User: The site on my target, a DUF2093 domain-containing protein from Brevundimonas, features a loop lysine that meets two aspartates of an antibody Fv. How does the Fv sit there?

Target: FRGLLSMTGAFKREAKLVYHSGSFDVVQSGDHVVCAVSGDPISVEALNYWSAELQEAYAKPALMIERLRGMGRL

Starting Fv: VH: EVQLVESGGGLVQPGGSLRLSCAASGYTFTTSRMNWVRQAPGKGLEWVGWIIPRINLATYAADFKRRFTFSLDTSKSTAYLQMNSLRAEDTAVYYCAKTGDYYGRSTGPLDVWGQGTLVTVSS VL: DIQLTQSPSSLSASVGDRVTITCSASQDISYFLNWYQQKPGKAPKVLIYFADDLESGVPSRFSGSGSGTDFTLTISSLQPEDFATYYCQQALSSPRTFGQGTKVEIK

A model of the two together, with the target as the first chain:
């Protein structure tokens, strides 16, 4: 959580991202986002899983499945 | 003023069930995770789990996942803890507590706590 | 699960003393550590969040420090109203976990 983003005032801030298939844009800088399911912070540098449709990040792929099951889409 | 008020505690026999309520007021109920934390007499704090009101999704600490169920009534701004198959070691004061919005919506401290409700599991 | 170990488990100190309580995490939790104070018969209340940020309304004699695995709560000049039990709590990972508590008694 303490890289280049910390030096630019992103330290301890939740980032605001816009998610696309295969990429994301940083709308507001921060050092983490929050997993929509687990509530755990995810370092922006380590973020690998998200839904562009729902505009949500996930710590693990299994948590995305849990999210979809709760919505009745499985 | 943000307030949380627990109710529903009491004396119950081993193997019994009890439902606790947490009535919330003074904030938008769907904006914060609702936590349940318990404290056995003379012991420390133990996180039971939380529920996310916006998506109605619960997370439990492993020891409680099979016996405890969280639910909501959003129209009453109320969270519920259903406890089943109660054991003597479940005797504790049960608190509800909300996660605060501090630099991020889900990583803040438990900023508002209820007064607690005592559950006693005894023959 | 992330374990938090507080030290000491209890202490006695005089009014005016500097009191230091430590919290050690079983793995790196960055700055995601909170401190709570609990007085007998009351619910806990927040003192410090994110390792070193002071909650609004908490006296400035309370401070937090540390990152990673080792964290400290300091009371610079103990007051009679500060005898209580203090808990650390991690917010990096589910399940959220608390330290076992530190009871502070005034001599």
């Amino acid at each position: 959580f303490r890289g280049l983003l910390s030096m630019t005032g992103a330290f301890k801030r939740e980032a605001k991202l816009v998610y696309h298939s295969g990429s994301f844009d940083v709308v507001q800088s921060g050092d983490h986002v929050v997993c929509a399911v687990s509530g755990d912070p995810i370092s922006v540098e380590a973020l690998n899983y998200w839904s562009a449709e729902l505009q949500e990040a996930y710590a693990k792929p299994a948590l995305m499945i849990e999210r979809l099951r709760g919505m009745g889409r499985l | 003023e943000v307030q949380l008020v627990e109710s529903g505690g009491g004396l119950v026999q081993p193997g019994g069930s009890l439902r606790l309520s947490c009535a919330a007021s003074g904030y938008t109920f769907t904006t914060s995770r609702m936590n349940w934390v318990r404290q056995a007499p003379g012991k420390g704090l133990e996180w039971v789990g939380w529920i996310i009101p916006r998506i109605n999704l619960a997370t439990y600490a492993a020891d409680f996942k099979r016996r405890f169920t969280f639910s909501l009534d959003t129209s009453k701004s109320t969270a519920y803890l259903q406890m089943n198959s109660l054991r003597a070691e479940d005797t504790a004061v049960y608190y509800c507590a909300k996660t605060g919005d501090y630099y991020g919506r889900s990583t803040g401290p438990l900023d508002v706590w209820g007064q607690g409700t005592l559950v006693t599991v005894s023959s | 699960d992330i374990q938090l170990t507080q030290s000491p488990s209890s202490l006695s100190a005089s009014v005016g003393d500097r009191v230091t309580i430590t919290c050690s995490a079983s793995q790196d939790i960055s700055y995601f550590l909170n401190w709570y104070q609990q007085k007998p018969g009351k619910a806990p209340k927040v003192l410090i969040y994110f390792a070193d940020d002071l909650e609004s309304g908490v006296p400035s004699r309370f401070s937090g420090s540390g990152s990673g695995t080792d964290f400290t709560l300091t009371i610079s000049s103990l007051q009679p109203e500060d005898f209580a039990t203090y808990y650390c709590q991690q917010a990096l990972s589910s399940p959220r976990t608390f330290g076992q508590g530190t009871k502070v008694e005034i001599k």

Advisor: Every structure and binding outcome here is predicted, not measured. HC and LC mark the Fv's heavy and light chains, each numbered sequentially.

That lysine, target Lys12, forms salt bridges with LC Asp52 and Asp53 and lies against LC Tyr31 and Phe50. LC Ser94 and Arg96 hold target Asp40, while HC loops cover target Val34, Val37 and Arg67.

User: Where does LC Leu92 to Arg stand relative to the start?

Advisor: About level in predicted binding. In CDR-L3, leucine grazes target Asp40 and Pro41. Arginine hydrogen-bonds to the Pro41 backbone, but LC Ser94 loses hydrogen bonds, perhaps cancelling the gain. The start remains the working design.

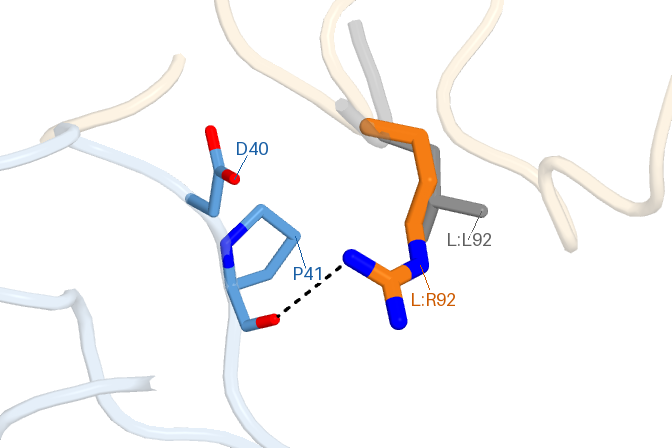
LC Leu92 to Arg near Asp40 and Pro41, with the old side chain gray, the new orange and target residues blue. Throughout, dashed lines are the polar contacts of just the one model drawn; the text counts only contacts that most of the models share.

User: Which way does LC Phe50 to Ile shift affinity?

Advisor: Neither way; predicted affinity is about unchanged. Both CDR-L2 residues rest against target Lys12 and make a backbone hydrogen bond to it, so the ring seems dispensable. Phenylalanine stays.

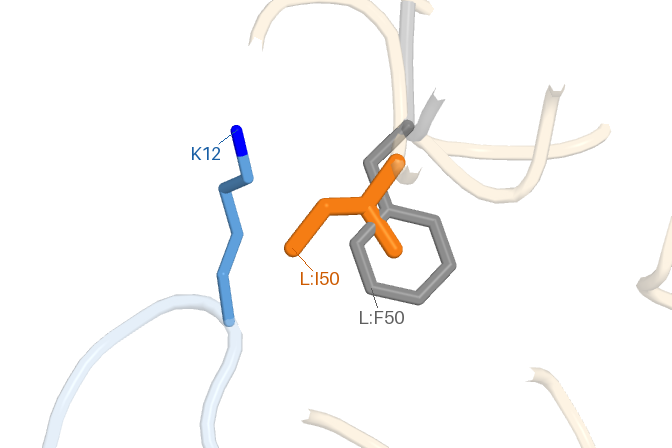
LC Phe50 to Ile beside target Lys12.

User: Would HC Ala58 to Ile, HC Ser106 to Asn and LC Tyr31 to Gly together weaken binding?

Advisor: Yes, predicted binding is far weaker. Originally, HC Ala58 has no stable contact, HC Ser106 touches target Val34, and LC Tyr31 fits against target Phe11, Lys12 and Asp31. The mutant cannot be placed reliably, and no single mutation can be blamed.

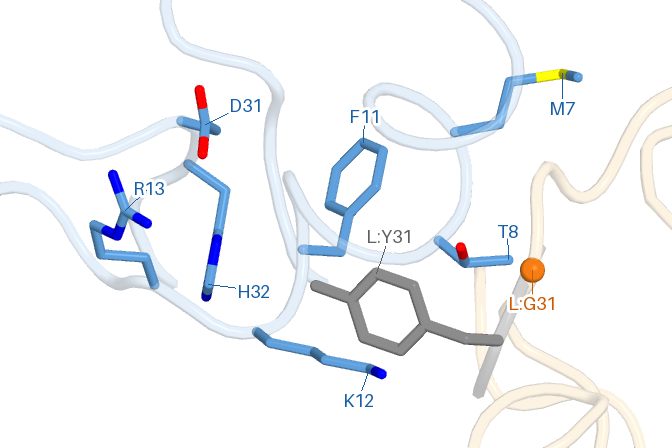
LC Tyr31 to Gly with target Phe11, Lys12 and Asp31.

User: What's the effect of LC Tyr31 to Glu?

Advisor: Negative, and strongly so in the prediction. The new binding geometry is uncertain, but this CDR-L1 position loses its ring and the hydroxyl that bonds to target Asp31. Glutamate may also repel that aspartate.

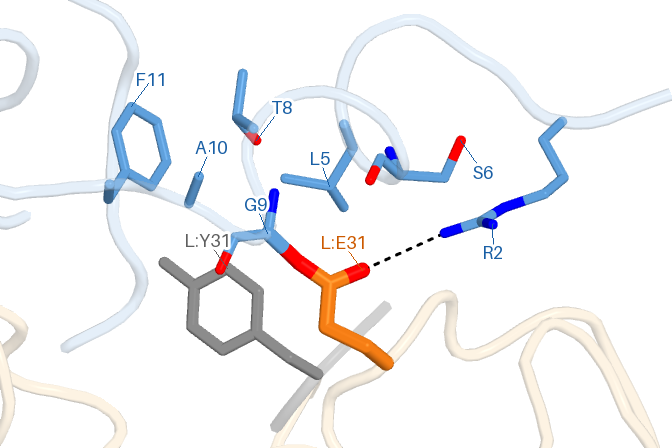
LC Tyr31 to Glu with target Arg2, Leu5 and Phe11.

User: Is HC Arg105 to Pro with LC Tyr31 to Leu and LC Ser94 to Arg a gain-of-binding mutant?

Advisor: No, it is predicted to lose heavily. The original residues hydrogen-bond to target Glu14, Asp31 and Asp40, respectively. All those bonds are at risk, but without a dependable model their shares are unknown.

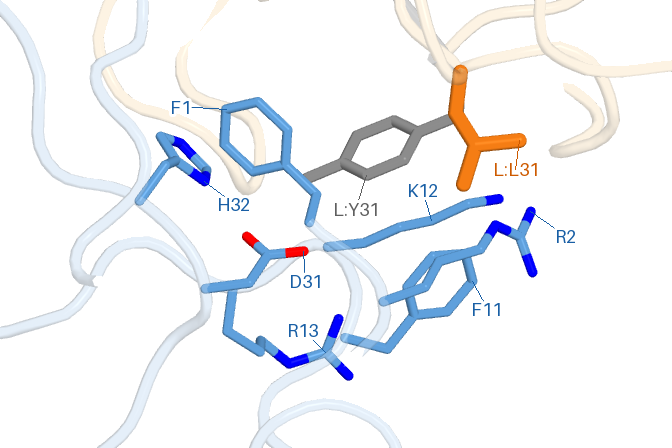
LC Tyr31 to Leu, overlaid on the earlier pose, with target Phe11, Lys12 and Asp31.

User: Will HC Thr107 to Val let the Fv engage more strongly?

Advisor: Yes, more strongly, as modelled. In CDR-H3, threonine only brushes target His32, Val34 and Pro41, whereas valine settles onto Pro41. Swapping hydroxyl for methyl plausibly suits this largely nonpolar patch. Elsewhere, HC Arg54 gains a salt bridge to target Glu56 but nears like-charged Arg67, LC Tyr31 bonds to target His32, and HC Tyr103 loses its backbone bond to target Glu14. Valine joins the working design.

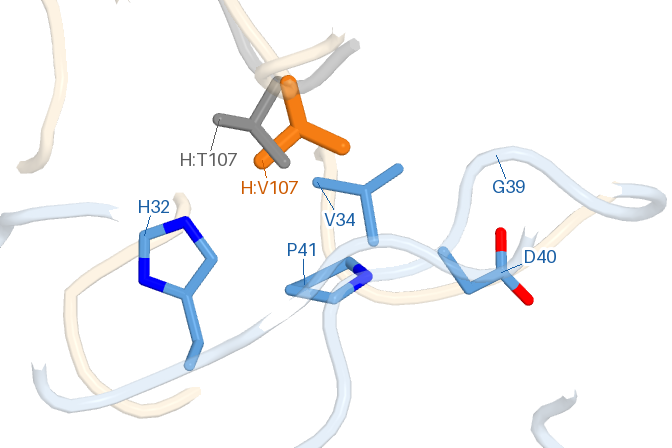
HC Thr107 to Val among target His32, Val34 and Pro41.

User: Where does HC Ile55 to Arg with LC Tyr31 to Lys and LC Leu92 to Lys stand?

Advisor: Far behind the working design in predicted binding. No trustworthy arrangement emerges. HC Ile55 normally touches target Arg67, and LC Tyr31 target Lys12, so added positive charges may be repelled.

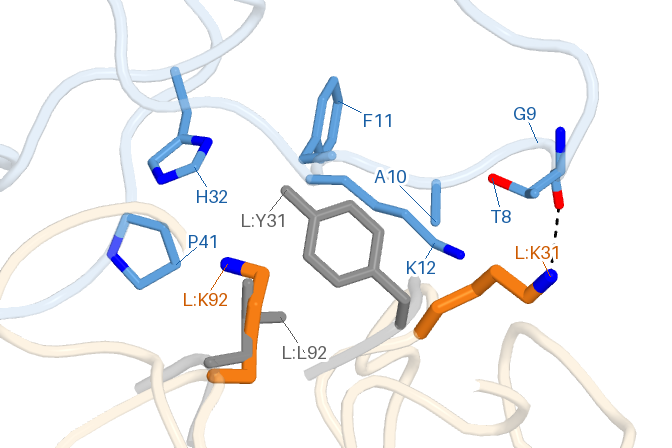
LC Tyr31 to Lys and Leu92 to Lys with target Phe11, Lys12, His32 and Pro41.

User: Which way does LC Tyr31 to Trp move affinity?

Advisor: Downward; predicted affinity drops. Tryptophan still covers target Phe11 and Lys12 but lacks tyrosine's hydrogen bonds to target Asp31 and His32. Aromatic packing apparently does only part of the job.

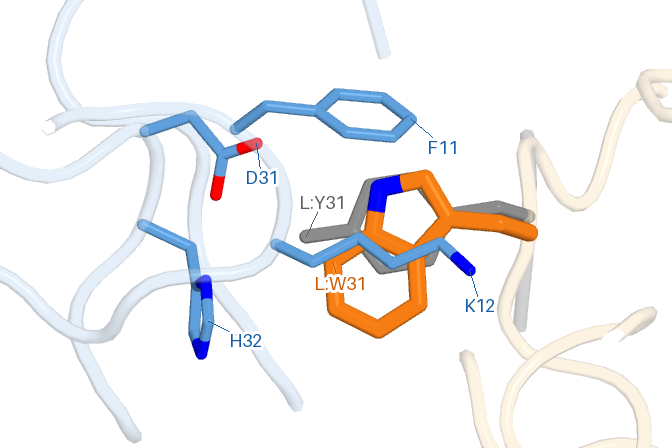
LC Tyr31 to Trp among target Phe11, Lys12, Asp31 and His32.

User: Would the LC Ser93 to Phe mutant bind less well?

Advisor: Yes, far less well by prediction. Serine only skims target Asp40, so lost contacts hardly explain it. A bulky ring might crowd CDR-L3, though the mutant's placement is unresolved.

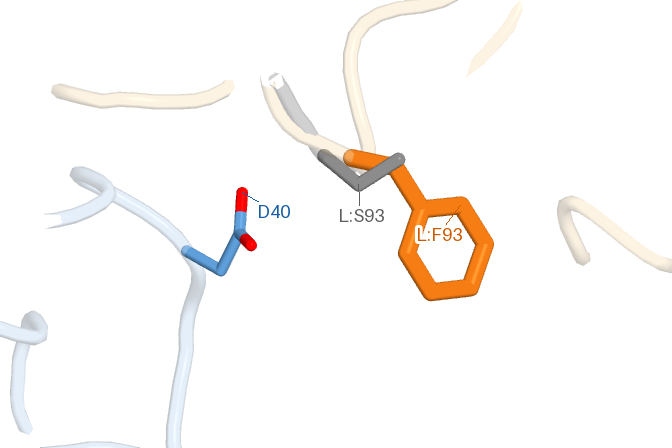
LC Ser93 to Phe with target Asp40.

User: What's the effect of LC Phe32 to Met?

Advisor: Sharply negative for computed binding. This CDR-L1 ring lies on target Pro41, and methionine yields no convincing complex. A flexible chain probably replaces a flat face poorly against proline.

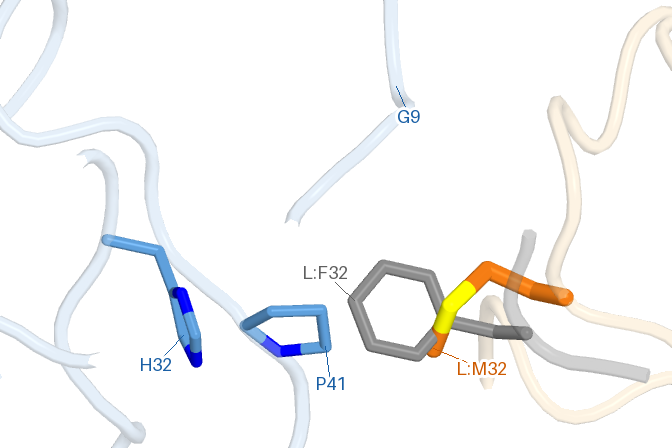
LC Phe32 to Met with target Gly9, His32 and Pro41.

User: Does HC Leu110 to Met count as a gain of binding?

Advisor: Yes, it gains predicted binding and is carried forward. Neither residue at this CDR-H3 position touches the target consistently, and HC Tyr103 loses its packing against target Arg13. The contacts don't explain the improvement.

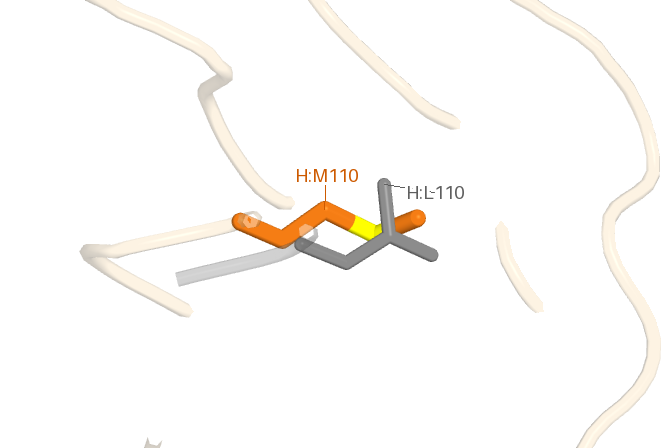
HC Leu110 to Met, with no target residue close enough to draw.

User: Will LC Asp28 to Arg strengthen engagement?

Advisor: No, engagement is expected to weaken. This CDR-L1 aspartate pairs with target Arg2 in the working design, and reversing the charge removes that salt bridge, a likely cause. HC Ser106 also loses contacts with target Glu14 and Val34.

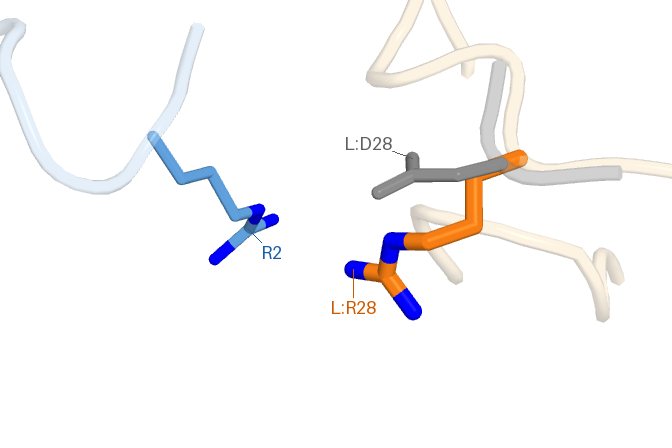
LC Asp28 to Arg with target Arg2.

User: How does HC Ser106 to Pro compare with the working design?

Advisor: It falls behind in predicted binding. Proline keeps the CDR-H3 contact with target Val34 but loses serine's hydrogen bonds to target Glu14, presumably because it has neither a hydroxyl nor a backbone NH.

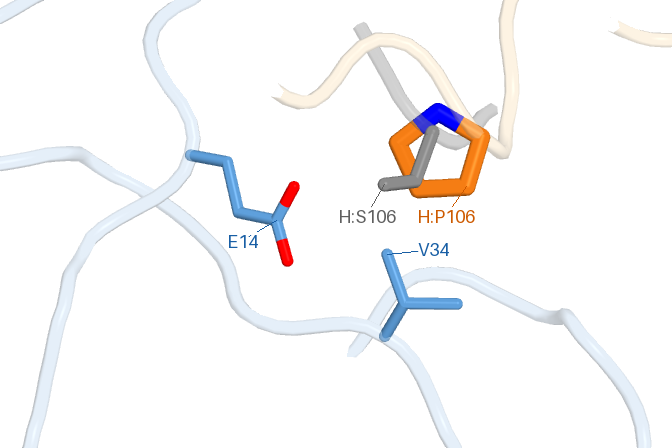
HC Ser106 to Pro beside target Glu14 and Val34.

User: Which way does affinity go with HC Ile55 to Leu, HC Leu57 to Ile and LC Leu92 to Val?

Advisor: Downward, by prediction. In CDR-H2, position 55 shifts from target Arg67 to Ala36, and position 57 loosens from target Val37. LC Val92 misses target Phe1, which leucine now reaches. Shape seems to matter, though the effects can't be separated.

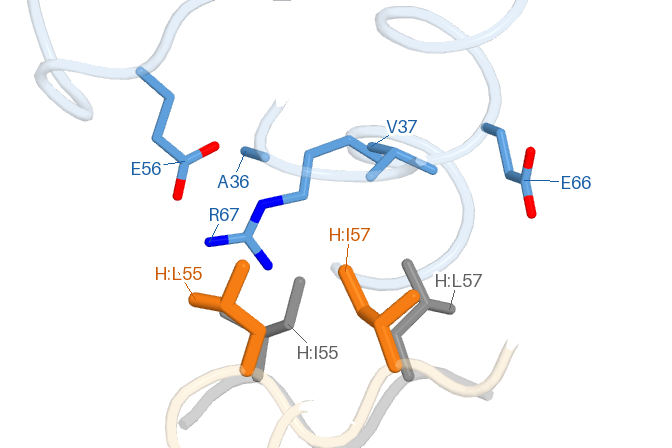
HC Ile55 to Leu and Leu57 to Ile near target Ala36, Val37 and Arg67.

User: Would a mutant with HC Ile52 to Thr, HC Ser106 to Arg and LC Ala91 to Ile bind less well?

Advisor: No, it is predicted to bind better. HC Arg106 trades serine's hydrogen bonds for a salt bridge with target Glu14 and still touches Val34. HC Thr52 and LC Ile91, like their predecessors, make only glancing contact. HC Arg33 gains hydrogen bonds to the target backbone at Cys35 and Ala36, and HC Leu57 reaches target Arg67. The charge pairing may help, but no mutation is isolated. All three enter the working design.

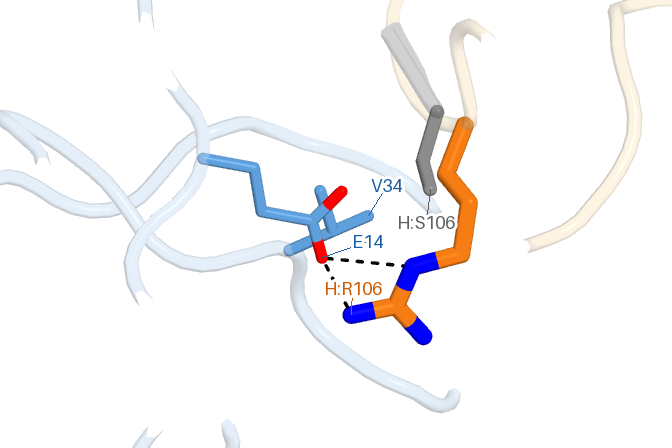
HC Ser106 to Arg beside target Glu14 and Val34.

User: What's the combined effect of LC Ser30 to Glu, Phe32 to Leu and Ser94 to Phe?

Advisor: Very negative for predicted binding. Beforehand, LC Ser30 grazes target Phe1 and Arg2, LC Phe32 contacts target Phe1 and Pro41, and LC Ser94 bonds to target Ser38 and Asp40. Losing the ring and hydroxyl could both hurt, but the mutant's geometry is too uncertain to tell.

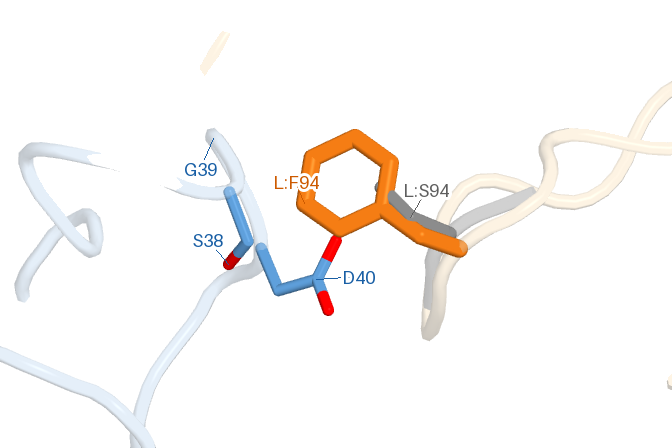
LC Ser94 to Phe, overlaid on the earlier pose, with target Ser38, Gly39 and Asp40.

User: Should LC Leu92 to Pro be considered a gain of binding?

Advisor: No, the computed loss is large. Proline gives up leucine's contact with target Phe1 and merely brushes Asp40 and Pro41. Since arginine is tolerated here in the starting Fv, proline's backbone constraint may add to the cost.

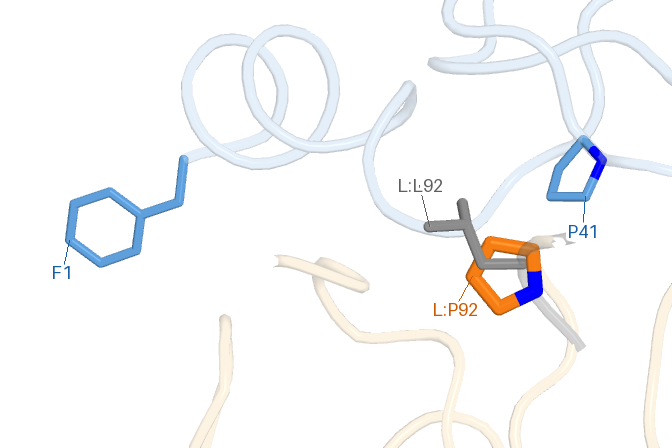
LC Leu92 to Pro near target Phe1 and Pro41.

User: Will LC Tyr31 to Trp, Phe50 to Ser and Leu92 to Asn together engage the target more strongly?

Advisor: No, less strongly, as modelled. LC Trp31 loses the hydrogen bonds to target Asp31 and His32, LC Ser50 keeps only the backbone bond to target Lys12, and LC Asn92 leaves target Phe1. A new bond from HC Arg105 to the target Lys12 backbone apparently cannot compensate.

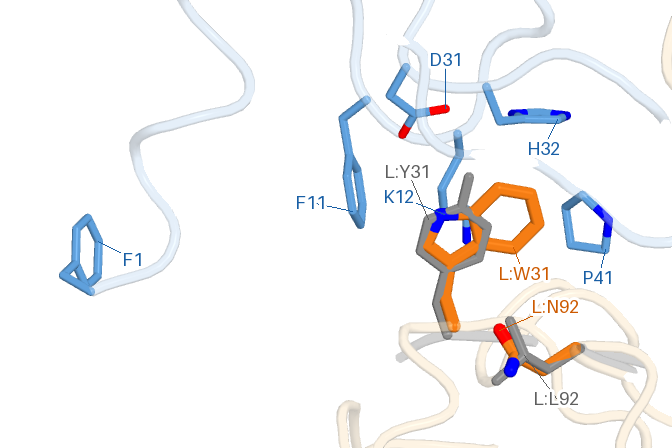
LC Tyr31 to Trp and Leu92 to Asn with target Phe1, Lys12, Asp31 and His32.

User: Which design is best overall?

Advisor: The one carrying HC Ile52 to Thr, Ser106 to Arg, Thr107 to Val and Leu110 to Met, plus LC Ala91 to Ile. Its predicted binding is far better than the start's, with a confidently modelled interface.

Final Fv: VH: EVQLVESGGGLVQPGGSLRLSCAASGYTFTTSRMNWVRQAPGKGLEWVGWITPRINLATYAADFKRRFTFSLDTSKSTAYLQMNSLRAEDTAVYYCAKTGDYYGRRVGPMDVWGQGTLVTVSS VL: DIQLTQSPSSLSASVGDRVTITCSASQDISYFLNWYQQKPGKAPKVLIYFADDLESGVPSRFSGSGSGTDFTLTISSLQPEDFATYYCQQILSSPRTFGQGTKVEIK

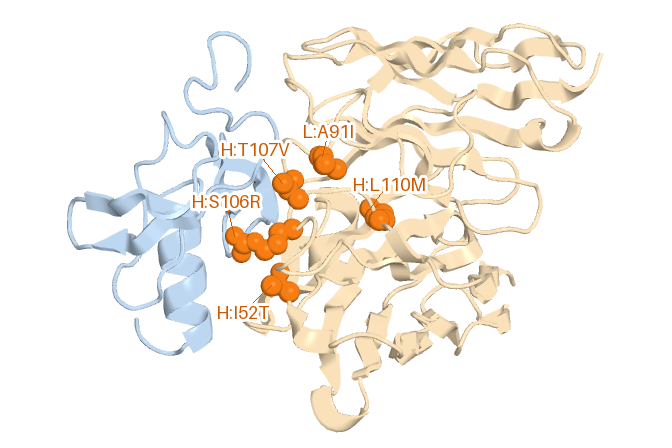
The final complex, with the target pale blue, the Fv pale orange and mutated side chains as orange spheres.

User: What does this target want from a binder?

Advisor: The predictions favor LC Tyr31, with its ring against target Phe11 and Lys12 and its hydrogen bonds to Asp31 and His32. Around target Pro41 and Phe1, they favor aromatic LC Phe32 and nonpolar HC Val107 and LC Leu92.

They also favor complementary charge, as with LC Asp28 near target Arg2. The best design pairs HC Arg106 with target Glu14, LC Asp52 and Asp53 with target Lys12, and LC Ser94 and Arg96 with target Asp40, while aliphatic HC Ile55 and Leu57 cover target Val37 and Arg67, although none of these is isolated by a mutant. HC Met110 helps without evident contact.

They argue against replacing LC Tyr31 or Phe32, reversing the charge at LC 28, adding bulk at LC 93, and placing proline at LC 92 or HC 106.